The target was a putative addiction module antidote protein from Moraxella.

Target sequence: MKTPTEFNVFDYFDTDDEILDYLNDCYNDADERLFVSAIGHLMKKKGVAEVSRLTGLNRESLYKTINGTTSPSWDTMMRILKALDIGFTIKFNQHDACHAYNA

Starting nanobody, numbered sequentially rather than by an antibody scheme: QVQLVESGGGLVQPGRSLRLSCAASGYISSSSPMAWYRQAPGKQRELVASIIREGLLIYADSVKGRFTISRDNGKNTVYLQMNSLKPEDTAVYYCNVALLNYWGQGTQVTVSS

The two are predicted to dock like this:
Amino acid sequence: MKTPTEFNVFDYFDTDDEILDYLNDCYNDADERLFVSAIGHLMKKKGVAEVSRLTGLNRESLYKTINGTTSPSWDTMMRILKALDIGFTIKFNQHDACHAYNA
Amino acid sequence: QVQLVESGGGLVQPGRSLRLSCAASGYISSSSPMAWYRQAPGKQRELVASIIREGLLIYADSVKGRFTISRDNGKNTVYLQMNSLKPEDTAVYYCNVALLNYWGQGTQVTVSS
């Protein structure tokens, strides 16, 4: 059981699928800050120095994202996601039988 | 901003029970882990228990089997049931929402004869 000073939610997932399921839950949450914070924790687990090297962003900028101090630009977020080997598949939400583009 | 308010602390004799509550002033996502930490005088703050997500509960070895964390998402509240309390459990107990890093002010628990 982890008892030290710093909690990271990703220390408690055993598989990539669990990580991805959690990230999707955060992404779909009404609070858009949740996904950014989760990405920050994942970045910390991979290593902020390595993400800095891969993205070209300095550590101070990355720590602002981790700590929720600033909302990162889309460019910044996409660089971080690429460094974490995370991609998107775009799809319509399926809440109704009809999509707007099928009228 | 969400505020967290702990309650339920106090002075109790060894072997007794207390139930801590932590009420959030607003929405907390069910995907955001909620946790209890404690800090005894002169010691570093340590994780006591966390609900990472539904079905995934974490306990410090020192409290396993005695403490139970639970969460009521409808009331934005997390609880810590503390049974078989020992003097070693004496500390200020803090509620935490992990991803957005919200902390309560803490509630004192003292276990003493």
């Amino acid at each position: 059981m982890k008892t030290p000073t710093e909690f990271n939610v990703f220390d408690y997932f055993d598989t990539d699928d669990e990580i991805l399921d959690y990230l999707n839950d955060c992404y779909n949450d009404a609070d858009e800050r949740l996904f950014v914070s989760a990405i920050g924790h994942l970045m910390k687990k991979k290593g902020v120095a390595e993400v800095s090297r891969l993205t070209g962003l300095n550590r101070e900028s990355l720590y602002k994202t981790i700590n929720g101090t600033t909302s990162p630009s889309w460019d910044t977020m996409m660089r971080i996601l690429k460094a974490l080997d995370i991609g998107f598949t775009i799809k319509f939400n399926q809440h109704d039988a009809c999509h707007a583009y099928n009228a | 901003q969400v505020q967290l308010v702990e309650s339920g602390g106090g002075l109790v004799q060894p072997g007794r029970s207390l139930r801590l509550s932590c009420a959030a002033s607003g929405y907390i996502s069910s995907s955001s882990p909620m946790a209890w930490y404690r800090q005894a005088p002169g010691k570093q703050r340590e994780l006591v228990a966390s609900i990472i997500r539904e079905g995934l509960l974490i306990y410090a070895d020192s409290v396993k089997g005695r403490f139970t964390i639970s969460r009521d998402n409808g009331k934005n509240t997390v609880y810590l049931q503390m049974n078989s309390l020992k003097p070693e459990d004496t500390a200020v107990y803090y509620c935490n929402v992990a991803l957005l890093n919200y902390w309560g002010q803490g509630t004192q628990v003292t276990v003493s004869s």

All structures and outcomes here were computed, not measured.

The first design combined Ser30→Gly and Ser31→Lys in CDR1 with Ala98→Gly in CDR3, and ranked lower than the start. Lys31 kept the backbone hydrogen bond to the target's Tyr22 and added packing against Asp25 and Leu34. Gly98 traded contact with the target's Phe7 for a backbone hydrogen bond to His41, while position 30 had no steady contact either way.

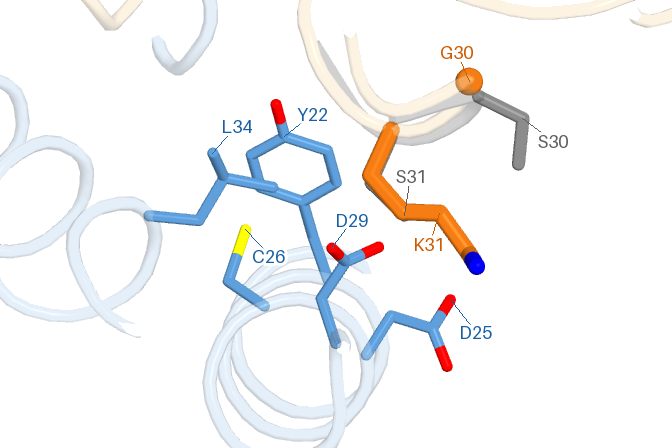
Ser31→Lys and Ser30→Gly with target Tyr22, Asp25 and Leu34; old side chains are gray, new ones orange and target residues blue. Throughout, dashed lines are the polar contacts of just the one model drawn; the description keeps to bonds found in a majority of the models.

Tyr27→Phe, Ser31→Met and Tyr102→Asn were inferior by the score. Met31 lay against the target's Tyr22, Asp25 and Asp29, but replacing the tyrosines removed hydrogen bonds from CDR1 to Asp29 and from CDR3 to Arg33. Those losses may have outweighed the new packing.

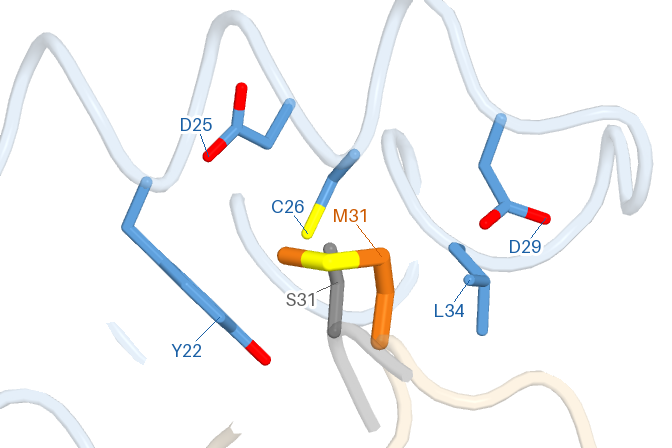
Ser31→Met with target Tyr22, Asp25 and Asp29.

With Ser31→Asp, plus Leu56→Phe and Tyr59→Leu in CDR2, the rank was about level, and the start remained the incumbent. Asp31 put a negative charge beside the target's acidic Asp25 and Asp29. Phe56 reached target Tyr12 as well as Phe13, perhaps offsetting the repulsion. Position 59 stayed out of the interface.

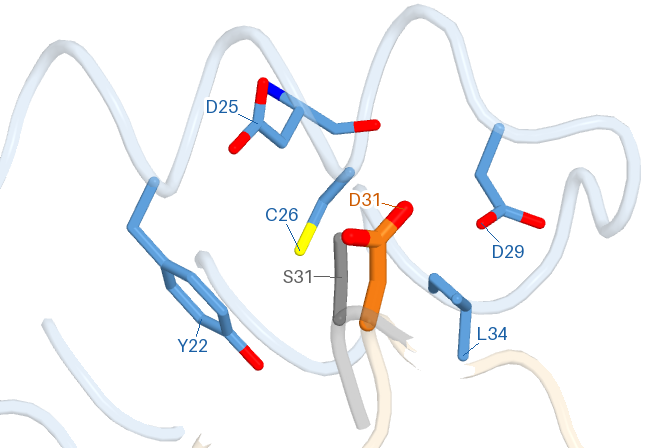
Ser31→Asp with target Asp25 and Asp29.

Pro33→Ile in CDR1, Ser50→Leu in CDR2 and Ala98→Gly produced a lower-ranking design. Ile33 touched the target's Phe7 and Val9, as proline had, and Leu50 turned a glancing contact with Phe7 into packing. Gly98 lost that ring. Removing proline and introducing glycine may also have loosened the loops.

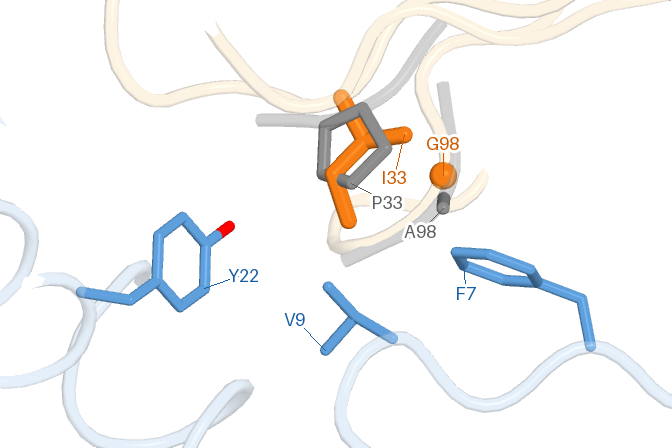
Pro33→Ile and Ala98→Gly with target Phe7 and Val9.

The design carrying Ser31→Ile, Ala98→Ser and Leu100→Tyr ranked higher and became the incumbent. Ile31 retained the backbone bond to target Tyr22 and packed against Tyr22, Asp25, Cys26 and Asp29. In CDR3, Ser98 stayed on target Phe7. Where Leu100 had met only target Arg33, tyrosine also covered Asp31 and Leu34 and hydrogen-bonded to Asp31. Broader coverage plausibly helped, despite the loss of binder Arg53's salt bridge to Asp25, though no single mutation could be credited.

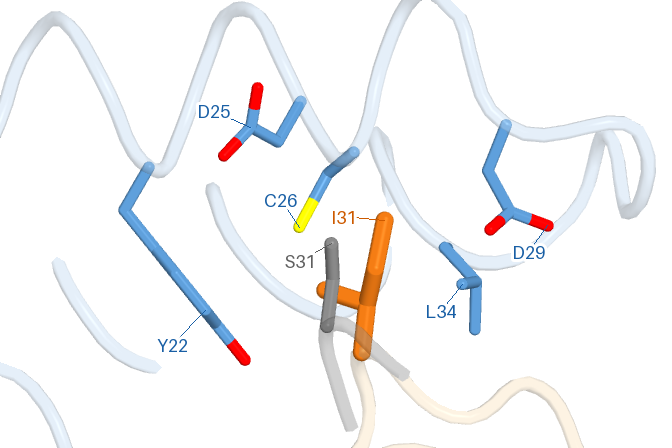
Ser31→Ile with target Tyr22, Asp25, Cys26 and Asp29.

Tyr27→Val, Ser50→Leu and Leu99→Pro ranked far below this new incumbent. Leu99 in CDR3 had packed against the target's Tyr22, Leu34, Ser37 and His41; the shorter proline kept only Leu34 and a backbone bond to Ser37. Val27 lost target Asp31, and although Leu50 added Tyr12, the nanobody shifted position and its Leu47 and Ile52 left Phe7.

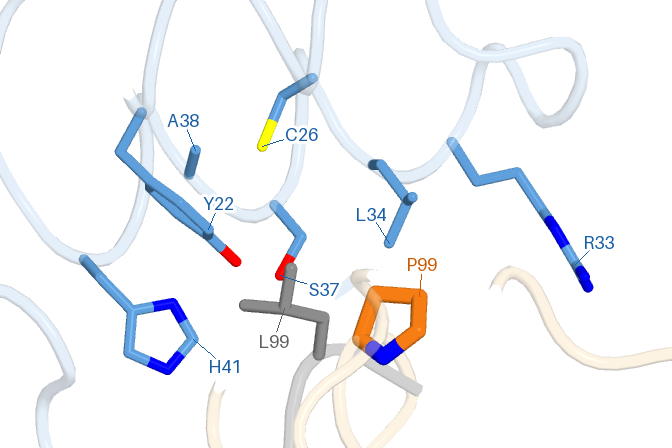
Leu99→Pro with target Tyr22, Leu34, Ser37 and His41.

Next came Ser32→Phe and Pro33→Leu in CDR1 with Ile58→Val in CDR2, far inferior by the score. The complex could not be placed reliably, so the new contacts were unknown. Ser32 had only grazed target Tyr22, Pro33 had rested on Phe7 and Val9, and Ile58 on Tyr12. Enlarging two adjacent loop residues may have crowded the interface.

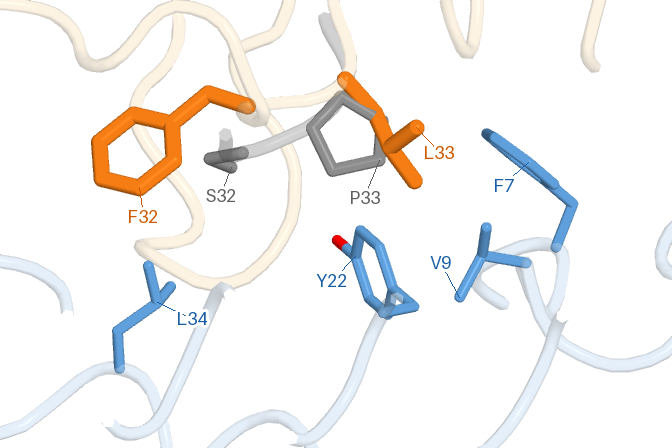
Pro33→Leu and Ser32→Phe with target Phe7, Val9 and Tyr22.

Combining Ser32→Phe with Ser50→Ile and Arg53→Leu in CDR2 also ranked far lower. Again no dependable arrangement emerged. Ser50 had sat against target Phe7, while Arg53 had only brushed Phe13 and Glu18. The shared Phe32 was a suspect, but was never tested alone.

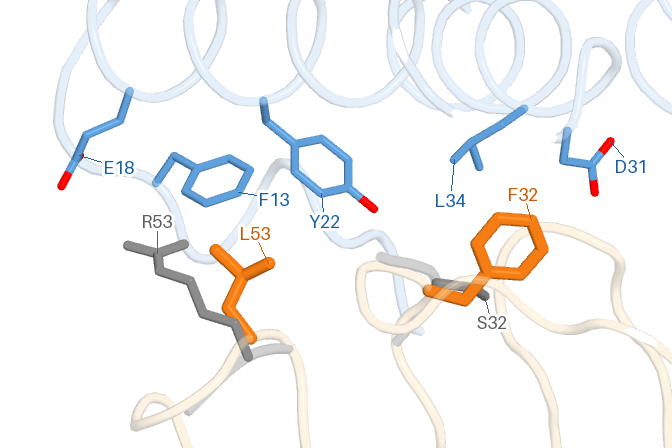
Ser32→Phe and Arg53→Leu with target Phe13, Glu18 and Tyr22.

Pro33→Met, Ser50→Trp and Leu99→Met gave a much lower rank. Met33 kept proline's partners, while Met99 gave up the target's Tyr22 and His41 and gained Ala38. Trp50 spanned target Phe7 and Tyr12, but the binder's Tyr37 and Ile52 lost their contacts with Phe7, suggesting that the large ring displaced its neighbors.

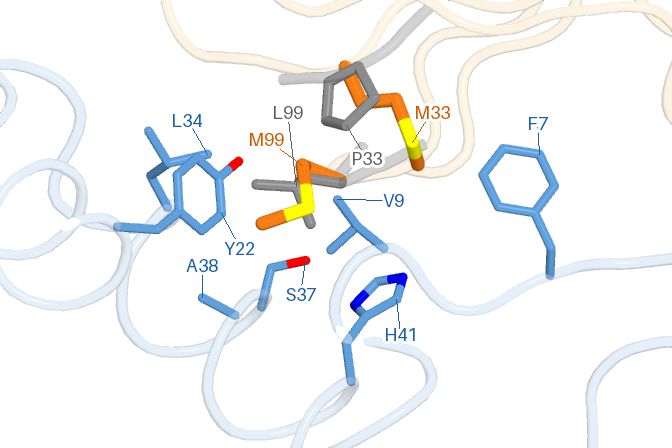
Leu99→Met and Pro33→Met with target Phe7, Val9, Leu34 and His41.

The aromatic trio Pro33→Trp, Ser50→Trp and Ser98→Phe was likewise far inferior by the score. Trp50 stayed on the target's Phe7, but Trp33 left it, keeping Val9 and hydrogen-bonding to Tyr22, and Phe98 left it for His41. Binder Ile52 lost Phe7 too. The space around that ring apparently could not hold so much bulk.

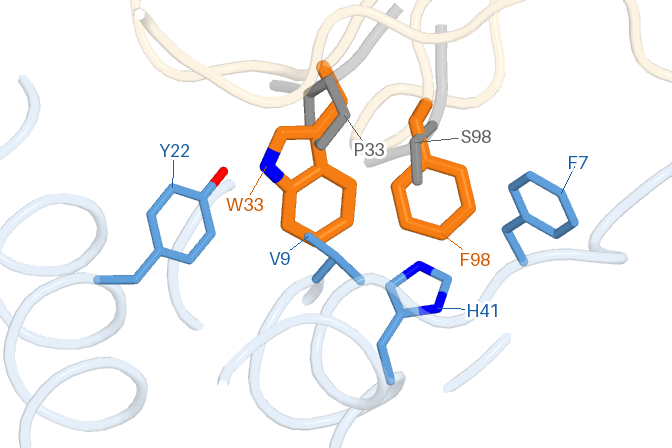
Pro33→Trp and Ser98→Phe with target Phe7, Val9, Tyr22 and His41.

Tyr27→Lys, Pro33→Ala and Ser50→Thr ranked well beneath the incumbent, a large drop. Lys27 lost tyrosine's contact with target Asp31 and formed no steady salt bridge in exchange. Ala33 reached target Phe7 but no longer Val9, and Thr50 merely kept serine's partner, Phe7. Here the interface seemed underfilled.

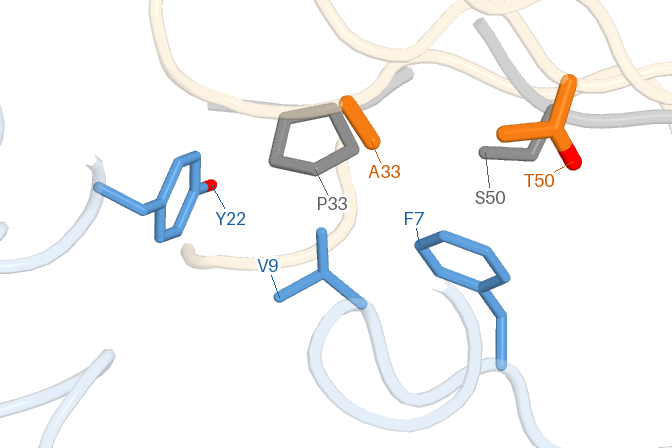
Pro33→Ala and Ser50→Thr with target Phe7 and Val9.

A design with Ile31→Lys, Leu56→Lys and Ser98→Ala ranked lower. Lys31 formed a salt bridge to target Asp29 but gave up packing on Tyr22 and Cys26. Lys56 kept target Phe13, adding a salt bridge to Glu18 and a hydrogen bond to Tyr12's backbone, while Ala98 stayed on Phe7. Exposed salt bridges compete with water and may not have repaid the lost hydrophobic packing.

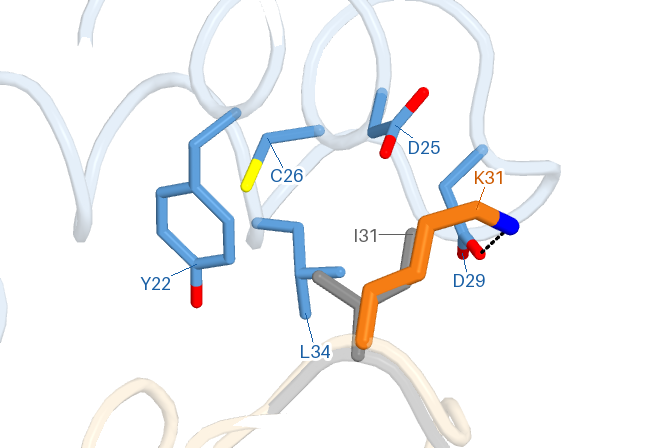
Ile31→Lys with target Tyr22, Cys26 and Asp29.

Pro33→Lys, Tyr100→Met and Tyr102→His proved far inferior by the score. The prediction settled on no trustworthy complex. Lysine brought charge to a position that had faced the target's nonpolar Phe7 and Val9, and methionine lacked the hydroxyl for bonding to Asp31; either could have mattered. Tyr102 had only skimmed target Arg33.

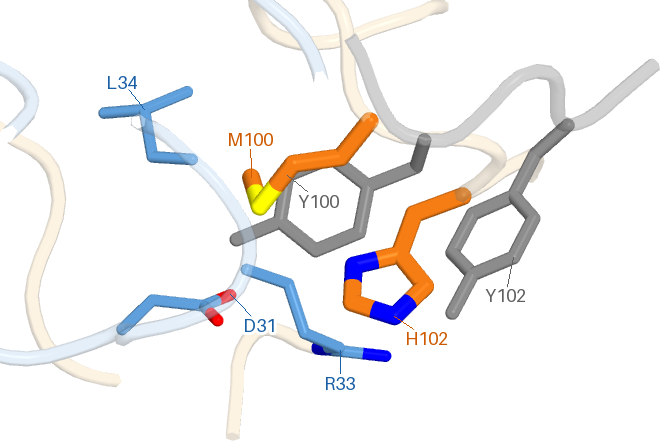
Tyr100→Met and Tyr102→His with target Asp31, Arg33 and Leu34.

The rank was far lower with Ile52→Asp and Arg53→Lys in CDR2 alongside Ser98→Asn. Ile52 had packed on the target's Phe7, Val9 and Tyr12, and aspartate held none of them. Lys53 gained a salt bridge to target Asp25, and Asn98 added hydrogen bonds to Phe7 and His41, but these apparently could not replace a hydrophobic anchor.

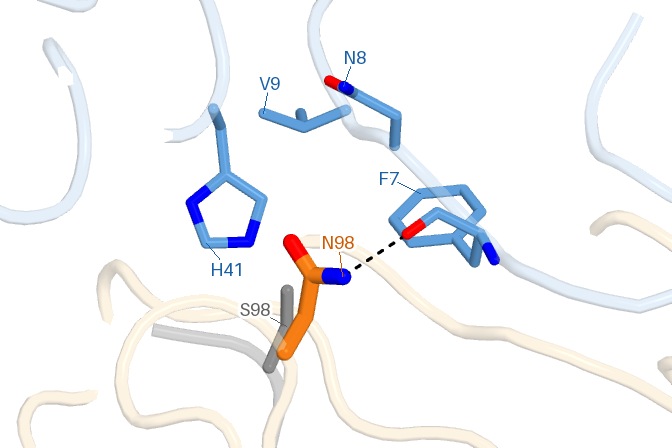
Ser98→Asn with target Phe7 and His41.

Arg53→Met, Ile58→Thr and Tyr100→Trp also ranked much lower. Met53 picked up target Tyr22 as binder Leu99 lost it, and the more polar Thr58 remained on Tyr12. Trp100 covered the target's Asp31 and Leu34 but lost Arg33 and the hydrogen bond, hinting that tyrosine's shape and hydroxyl mattered more than ring size.

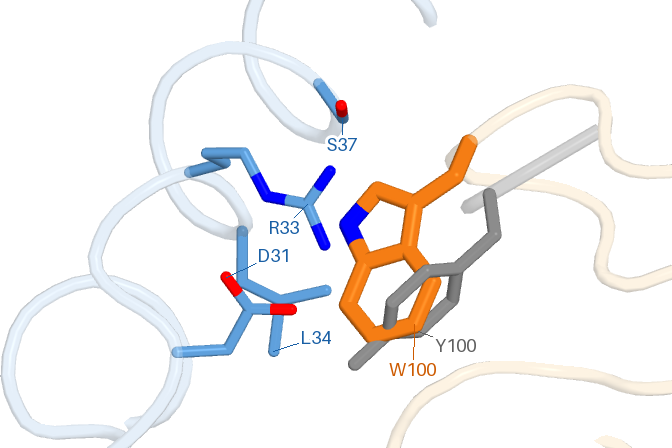
Tyr100→Trp with target Asp31, Arg33 and Leu34.

Ser32→Asn, Ile58→Val and Tyr102→Trp were superior by the score, and all were carried forward. Asn32 packed against target Leu34, where serine had merely grazed Tyr22. Val58 kept target Tyr12, and Trp102 was still only marginally in touch with Arg33. Elsewhere, binder Arg53 regained its salt bridge to Asp25 and Tyr100 reached Ser37, while Leu99 gained Ala38 but lost Tyr22 and its bond to Ser37. These mixed changes did not clearly explain the gain.

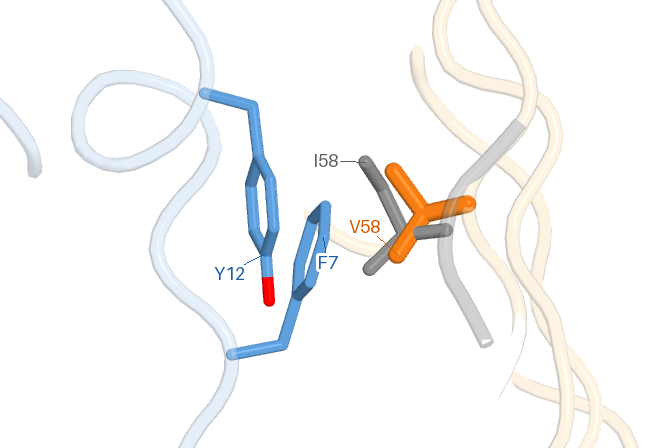
Ile58→Val with target Phe7 and Tyr12.

That design was the best overall, ranking far higher than the start, with a moderately confident predicted interface. It carried Ser31→Ile, Ser32→Asn, Ile58→Val, Ala98→Ser, Leu100→Tyr and Tyr102→Trp.

Final sequence: QVQLVESGGGLVQPGRSLRLSCAASGYISSINPMAWYRQAPGKQRELVASIIREGLLVYADSVKGRFTISRDNGKNTVYLQMNSLKPEDTAVYYCNVSLYNWWGQGTQVTVSS

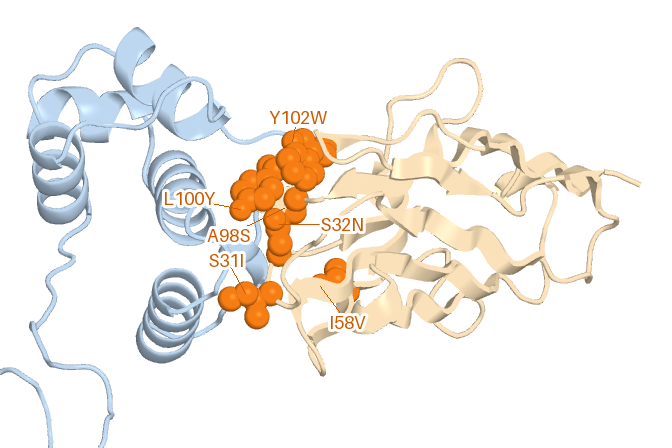
The final complex, with the target pale blue, the binder pale orange and side chains differing from the start as orange spheres.

Since mutations always came in groups, preferences at single positions remained inferences. The predictions favored surrounding the target's Phe7, Val9, Tyr12 and Phe13 with the binder's nonpolar Pro33, Ile52, Leu56 and Val58, plus small serines at 50 and 98. Along the target's helices, they favored branched hydrophobics, with Ile31 at Cys26 and Leu34 and Leu99 at Leu34, Ala38 and His41, and a modest Asn32 beside Leu34. The acidic residues were met by polar partners from the binder: Arg53 for Asp25, Ser29 for Asp29 and Tyr100 for Asp31. The predictions disfavored designs that replaced Pro33 or Leu99, enlarged Ser50, put phenylalanine at 32, or traded hydrophobic packing for charge at 31 or 52.